The starting design is an antibody Fv modelled against the bacterial UPF0434 protein Dret_0718, with its VH loops lying over a hydrophobic patch and both chains closing around an acidic loop.

Target sequence: MSINKELLDLLACPQCKGELEPTGAEDGLICHSCAVVYPVEDGIPVMLIDEAVSLSDWEAGKRRKHP

Starting design: VH: QVQLVQSGAEVKKPGSSVKVSCKASGGTLSDSVVSWVRQAPGQGLEWMGWIIVNIGLTNYAQKFQGRVIITADESSNTAYMELNSLKSEDTAVYYCAKRLLRESYDSSGYPLRRMEIWGQGTMVTVSS VL: DIVLTQTPLSLPVSLGDQASISCRSSQSPLQSGGEISLHWYLQKPGQSPKLLIYKASNRASGVPDRFSGSGSGTDFTLKISRVEAEDLGVYFCSQAGPGGLTTFGAGTKLELK

A model of the two together, with the target as the first chain:
Amino acid sequence: MSINKELLDLLACPQCKGELEPTGAEDGLICHSCAVVYPVEDGIPVMLIDEAVSLSDWEAGKRRKHP
Amino acid sequence: QVQLVQSGAEVKKPGSSVKVSCKASGGTLSDSVVSWVRQAPGQGLEWMGWIIVNIGLTNYAQKFQGRVIITADESSNTAYMELNSLKSEDTAVYYCAKRLLRESYDSSGYPLRRMEIWGQGTMVTVSS
Amino acid sequence: DIVLTQTPLSLPVSLGDQASISCRSSQSPLQSGGEISLHWYLQKPGQSPKLLIYKASNRASGVPDRFSGSGSGTDFTLKISRVEAEDLGVYFCSQAGPGGLTTFGAGTKLELK
Repeated sequence: MSINKELLDLLACPQCKGELEPTGAEDGLICHSCAVVYPVEDGIPVMLIDEAVSLSDWEAGKRRKHP
Repeated sequence: QVQLVQSGAEVKKPGSSVKVSCKASGGTLSDSVVSWVRQAPGQGLEWMGWIIVNIGLTNYAQKFQGRVIITADESSNTAYMELNSLKSEDTAVYYCAKRLLRESYDSSGYPLRRMEIWGQGTMVTVSS
Repeated sequence: DIVLTQTPLSLPVSLGDQASISCRSSQSPLQSGGEISLHWYLQKPGQSPKLLIYKASNRASGVPDRFSGSGSGTDFTLKISRVEAEDLGVYFCSQAGPGGLTTFGAGTKLELK
């Protein structure tokens, strides 16, 4: 529900250009190569390197890079 | 303070195209999503699409798919909306609006309120 | 396709009244991850729209605290605790769906009796 498949197919990690995988809740896009998650806000992917959350932090429930 | 200034009013013939510009000052578009919304005379708001400026990715309302092209030029800090194959029903005021891609927080972790900046609107009239 | 139904379409008030505007969605605006992608705008006569409330209940920058938003499921409400002259205009709700595809309600005109 957060992002459609057509849009996902056009996206690449802004850091490494690798493929992105939706999180289980579809509230983020995972780059496994960079070990980060890009949040999805109002159905729009936050494709900003400086706003990516580490995958380990995301899995621990953290949804932003900074406190 | 951030402002969006749009290009001037246009009168167009059916079947032609229009390209409306939306220039930001006092801030960058590079960290923003820019949306285009139109309003026919006396009517409500109709969302057309958005662009994630730094990567150039767009998404459009199905109604406009194939007729609308939204672009941005980071070097001139300007977004554009081009609407092709104009019909009289396309007569409207066209607005651009921007917000930051990521909602922001202050250094203490408190959320900053969302700021959404709208351009002044561009009247496009389609008539014979 | 998401349809937003606003009621009433016209709301006559006296200054100082409390006002309440409803937005009902054909599909819950609750996103995966828990965010509610339903927003409220005011368009004053001759002006561009202005964001008032985002994510159902958060006031946007510069919006006075007499404006509040609430709701859950498919039913959402904007309240103005004490209407002032500068609050007159047309109120729109909006909803973002997957891929940020957005719909607006038809609007509610807040006007003097």

Binder residues carry a VH or VL prefix and are numbered sequentially along each chain; unprefixed residues belong to the target. All structures and binding effects here are computed predictions, not laboratory measurements.

Target Asp42 forms salt bridges with VH Arg99 and VH Arg114 and hydrogen bonds with VL Ser37 and VL His39. CDR-H2 covers Leu7, Leu10, Leu11, Ile44, Pro45 and Met47, while VH Leu101 rests on Val46 and Leu48. CDR-L3 makes backbone hydrogen bonds with Ser2 and Gly43.

The VL G99D variant is predicted to bind less tightly than the starting design, which remains the incumbent. The new CDR-L3 aspartate keeps the backbone bond to Ser2 and adds packing on Asn4, but VH Trp50 loses Leu7 and VL Lys55 loses its salt bridge to Glu41. Making room for a side chain here may disturb the wider fit.

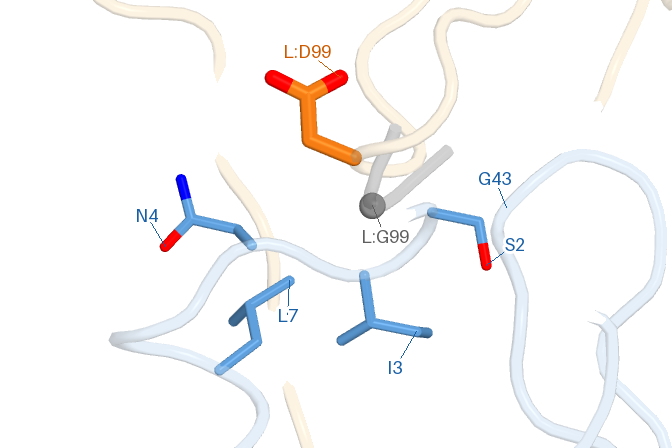
VL G99D near target Ser2, Asn4 and Leu7, with the old residue gray, the new one orange and the target blue. Throughout, dashed lines are the polar contacts of just the one model drawn; some don't hold up in repeat predictions, and the text doesn't count them.

With VH R102N, the binder grips the target worse in the model. The CDR-H3 arginine lay against Glu51; the asparagine hydrogen-bonds to Asn4 in a different pose. A long, positive side chain probably suits the acidic surface around Glu51 better.

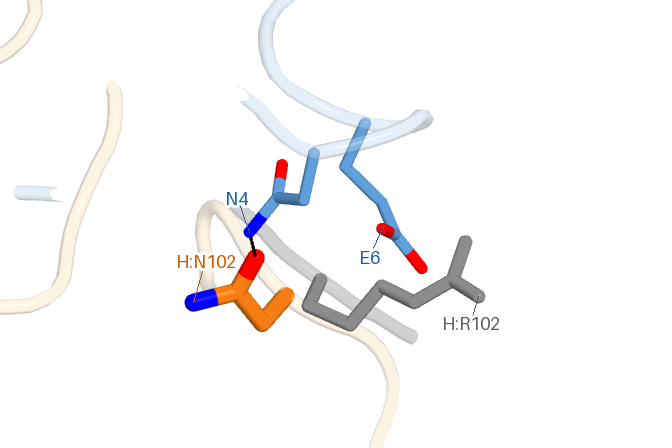
VH R102N near target Asn4 and Glu6, with the old binder overlaid on the new pose.

Introducing VL G33N and VL E35S leaves predicted affinity about the same. In CDR-L1, VL Asn33 only grazes the target, as the glycine did, and the serine removes a negative charge near Glu41. VH Arg102 gains a salt bridge to Asp50, but VH Val33 loses Ile44 and VL Ser37 loses Asp42. These changes may cancel, and neither substitution is kept.

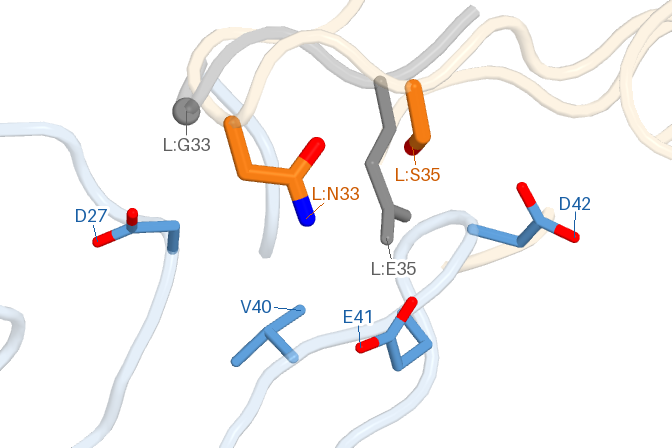
VL G33N and VL E35S beside target Asp27, Val40, Glu41 and Asp42.

The candidate with VH V33F and VL S32Y is expected to bind less tightly than the incumbent. In CDR-H1, phenylalanine meets Ile44 as valine did. The tyrosine trades serine's hydrogen bond to the Ala25 backbone for packing on Met1 and Glu26. Either ring could be responsible.

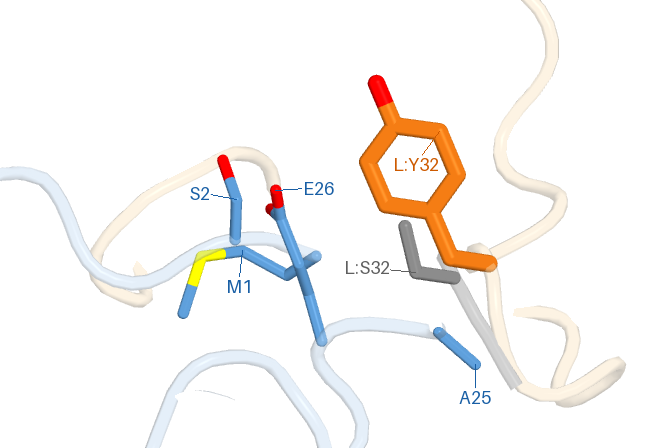
VL S32Y beside target Met1, Ala25 and Glu26.

With VL S32T, the modelled grip is about the same, and the incumbent stays. Threonine only brushes Met1 and Ala25, so the lost hydrogen bond to the Ala25 backbone appears dispensable.

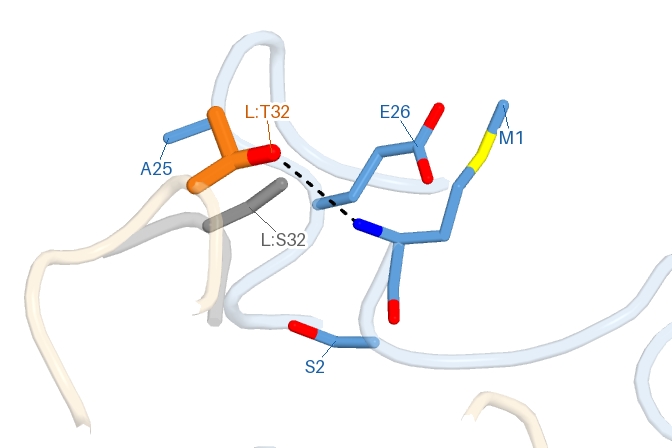
VL S32T beside target Met1, Ala25 and Glu26.

Introducing VH L57Y and VL P98Y lowers predicted affinity. In CDR-H2, the tyrosine keeps Leu7 and Leu11 and bonds to the Leu7 backbone, but gives up Leu10. VL Tyr98 loses proline's contact with Met1. Elsewhere, VH Arg102 gains Asp50, while VH Trp50, VH Tyr105 and VL Gly100 lose Leu7, Arg64 and Gly43, respectively. The added bulk may unsettle several loops.

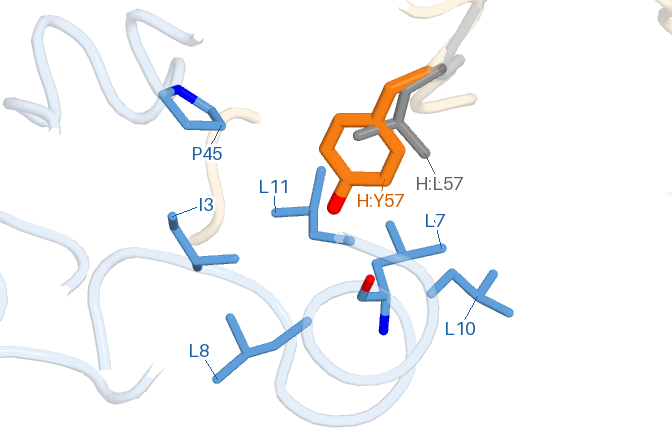
VH L57Y among target Leu7, Leu10, Leu11 and Pro45.

The VH S30T and VH N54Y variant is computed to bind far less tightly. VH position 30 makes no lasting contact either way. VH Asn54 hydrogen-bonded to the Met47 backbone, whereas the tyrosine lies on Ile44 in a changed pose. Losing that bond is the likelier cause, though the pair does not isolate it.

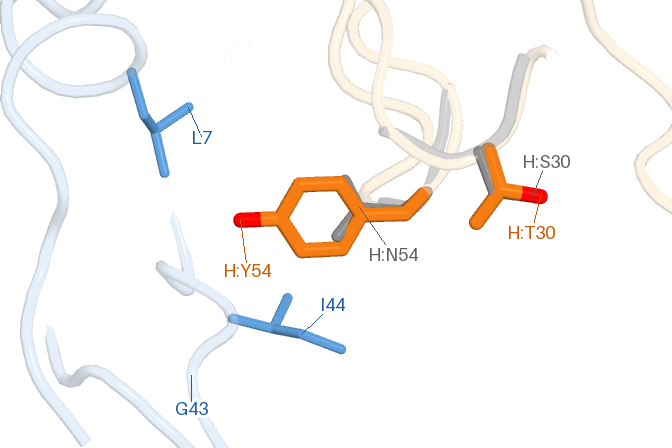
VH N54Y and VH S30T with target Leu7, Gly43 and Ile44, the old binder overlaid on the new pose.

With VH R99G, the predicted grip is far worse. Glycine removes one of the salt bridges from CDR-H3 to Asp42, and the binder can no longer be placed reliably. That charge pair looks like an anchor, although glycine may also loosen the loop.

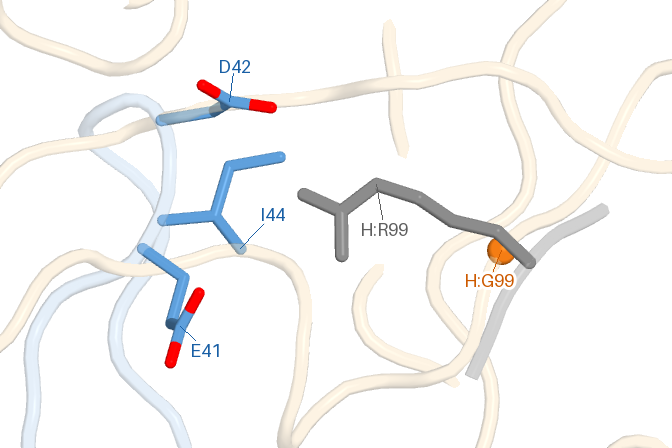
VH R99G overlaid on the earlier pose, near target Glu41, Asp42 and Ile44.

Introducing VH L101Y and VH R102K sharply lowers predicted affinity and leaves the pose uncertain. The leucine sat on Val46 and Leu48, the arginine on Glu51. Since lysine keeps the charge, a poor fit of tyrosine on the aliphatic patch is plausible, but the two effects cannot be separated.

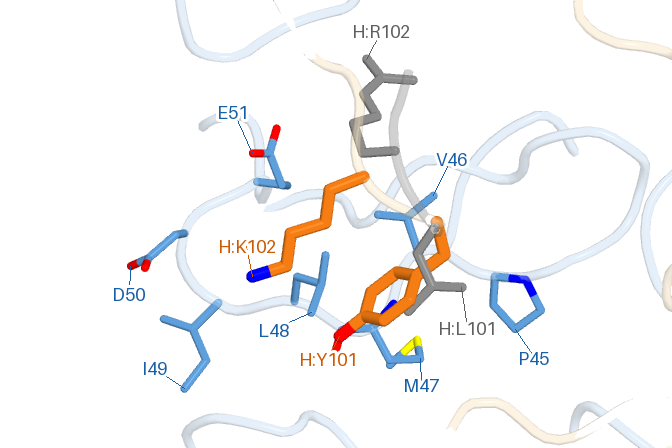
VH L101Y and VH R102K overlaid on the earlier pose, near target Val46, Leu48, Asp50 and Glu51.

The candidate with VH L57I and VL S32N is predicted to bind more tightly than the incumbent. Isoleucine contacts Leu11, where leucine also reached Leu7 and Leu10. The asparagine packs against Ala25 and Glu26 in place of serine's hydrogen bond. These contacts do not clearly explain the gain or assign it to either substitution. Both are carried forward.

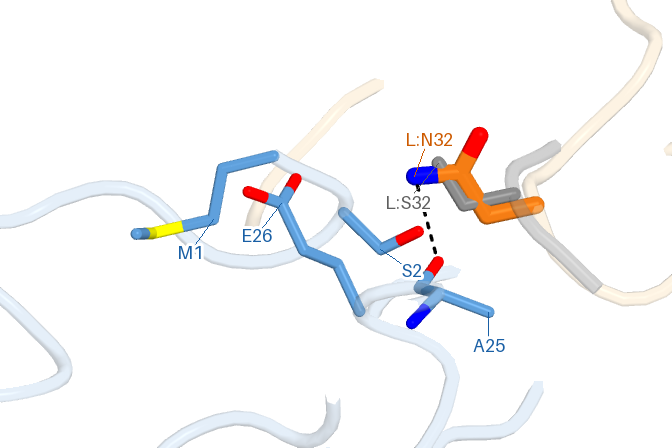
VL S32N beside target Met1, Ala25 and Glu26.

With VH R114Y and VL P98D, the modelled grip is far worse, and no dependable pose emerges. The arginine paired with Asp42, while the proline only skimmed Met1 through Asn4. The missing salt bridge is a likely cause, though replacing proline could also reshape CDR-L3.

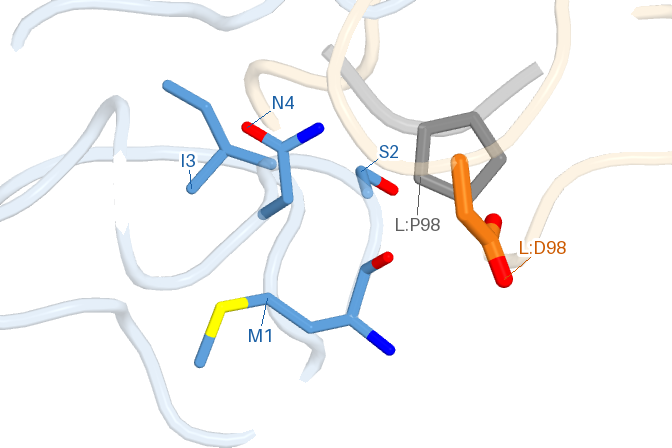
VL P98D overlaid on the earlier pose, near target Met1 through Asn4.

Introducing VH N54L greatly lowers computed affinity, with no reliable placement of the binder. Leucine is close to asparagine in size, but its side chain cannot hydrogen-bond to the Met47 backbone. Together with the earlier tyrosine candidate, this suggests a need for a compact polar group.

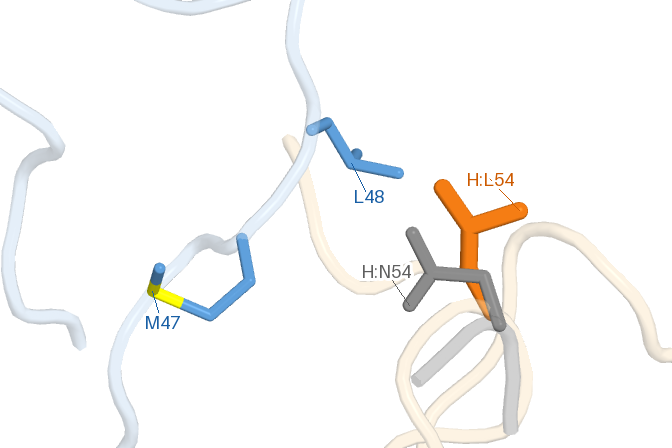
VH N54L overlaid on the earlier pose, near target Met47 and Leu48.

The VL L101R variant is expected to bind more tightly and becomes the incumbent. Neither side chain at this CDR-L3 position touches the target consistently, so direct contacts offer no explanation. Longer-range attraction to the acidic target or a change in loop shape might contribute.

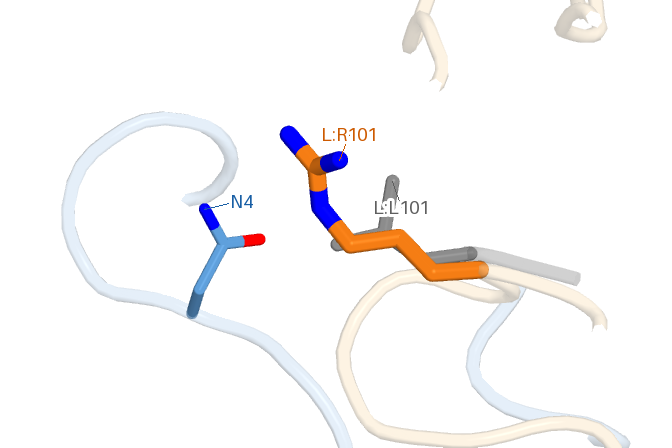
VL L101R with target Asn4.

With VH R99G and VL G99D together, the predicted grip is far worse and the pose is unresolved. In the incumbent, these positions supply a salt bridge to Asp42 and a backbone bond to Ser2. Each substitution was unfavorable alone, and the changes adopted since do not rescue the pair.

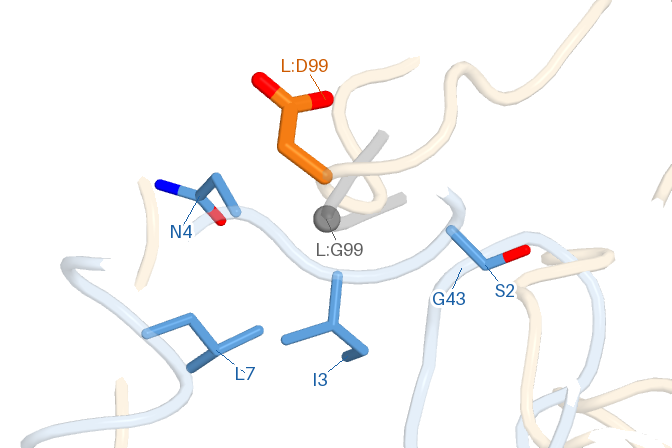
VL G99D overlaid on the earlier pose, near target Ser2, Asn4 and Gly43.

Introducing VH E103Y keeps predicted affinity about level. The incumbent's CDR-H3 glutamate bonds to the Lys65 backbone and rests on His66, but sits near the like charge of Glu51. Tyrosine removes that repulsion, hydrogen-bonds to Glu41 and packs against Glu41, Glu51, Arg64 and His66, while VH Arg102 gains Leu48. The bond from the binder's backbone to Glu51 persists. Losing the Lys65 bond may offset the gains, and the substitution is not kept.

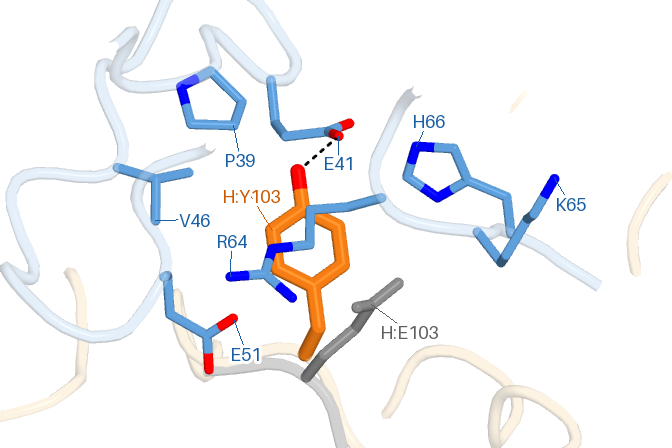
VH E103Y among target Glu41, Glu51, Arg64, Lys65 and His66.

The candidate with VH I57L and VH E103K is computed to bind about as tightly as the incumbent, which stays. Leucine adds Leu7 to the Leu10 and Leu11 contacts that isoleucine now makes, and VH Asp31 and VH Asn59 pick up Leu48 and Leu7, respectively. Lysine keeps the backbone bond to Glu51 but loses Lys65 and His66 and lies against positive Arg64, perhaps exchanging one repulsion for another.

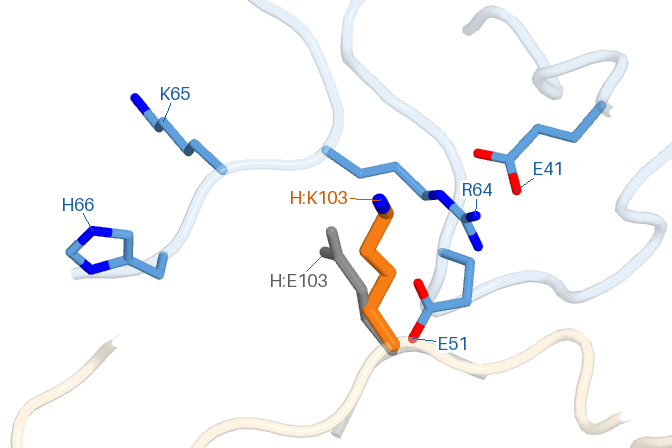
VH E103K among target Glu41, Glu51, Arg64 and His66.

With VH I52L and VL N32S, the binder grips the target better in the model, and both substitutions are kept. The CDR-H2 leucine holds Pro45 but gives up isoleucine's contact with Ile44. The restored serine rests on Ala25, as asparagine did. The contacts leave the improvement unexplained, and neither substitution can be credited alone.

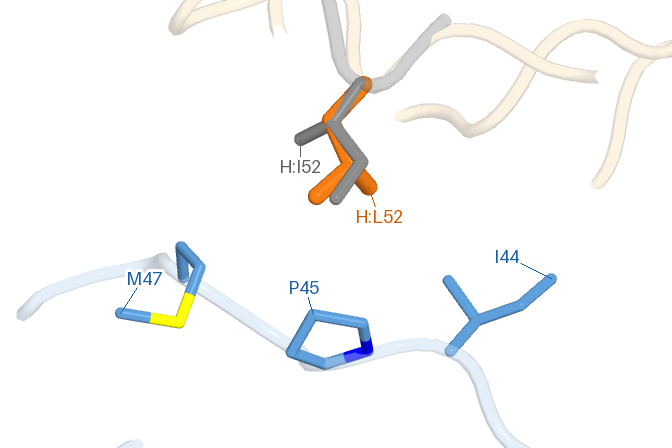
VH I52L beside target Ile44, Pro45 and Met47.

This last candidate is the best overall. It differs from the start by VH I52L, VH L57I and VL L101R, and is predicted to bind far better, with a confidently modelled interface.

Final design: VH: QVQLVQSGAEVKKPGSSVKVSCKASGGTLSDSVVSWVRQAPGQGLEWMGWILVNIGITNYAQKFQGRVIITADESSNTAYMELNSLKSEDTAVYYCAKRLLRESYDSSGYPLRRMEIWGQGTMVTVSS VL: DIVLTQTPLSLPVSLGDQASISCRSSQSPLQSGGEISLHWYLQKPGQSPKLLIYKASNRASGVPDRFSGSGSGTDFTLKISRVEAEDLGVYFCSQAGPGGRTTFGAGTKLELK

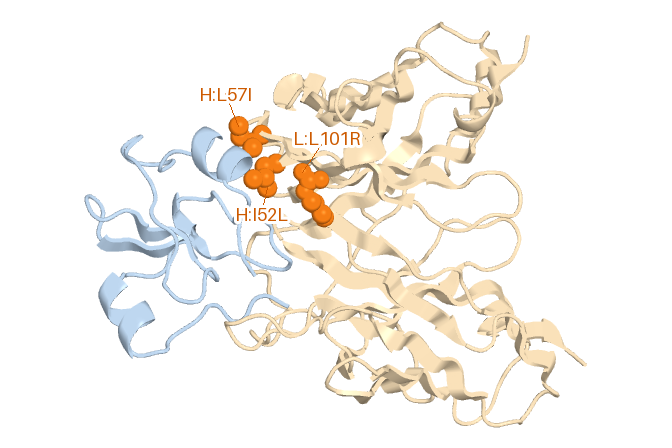
The final complex, with the target pale blue, the binder pale orange and side chains that differ from the start as orange spheres.

The predictions favor a binder that surrounds target Asp42 with positive and hydrogen-bonding groups: VH Arg99, VH Arg114 and VL His39. They also favor a compact amide at VH Asn54 for the Met47 backbone, and the long, charged VH Arg102, which ends up paired with Asp50 and Glu51. VL Arg101 helps without a steady contact.

On the hydrophobic patch, the preferred design places VH Trp50 over Leu7 and Ile44 and otherwise uses aliphatic side chains: VH Val33 on Ile44, VH Leu52 on Pro45, VH Ile55 on Met47, VH Ile57 on Leu11 and VH Leu101 on Val46. VL Pro98 covers Met1, while VL Gly99 and VL Gly100 bond backbone to backbone with Ser2 and Gly43. VH position 103 appears tolerant of varied chemistry, and VL position 32 of small polar residues.

The predictions argue against removing the interface arginines, replacing VH Asn54 with a hydrophobic residue, or putting aspartate at VL position 99. New aromatic rings on the hydrophobic patch also warrant caution: every candidate carrying one fares worse, although each includes a second substitution.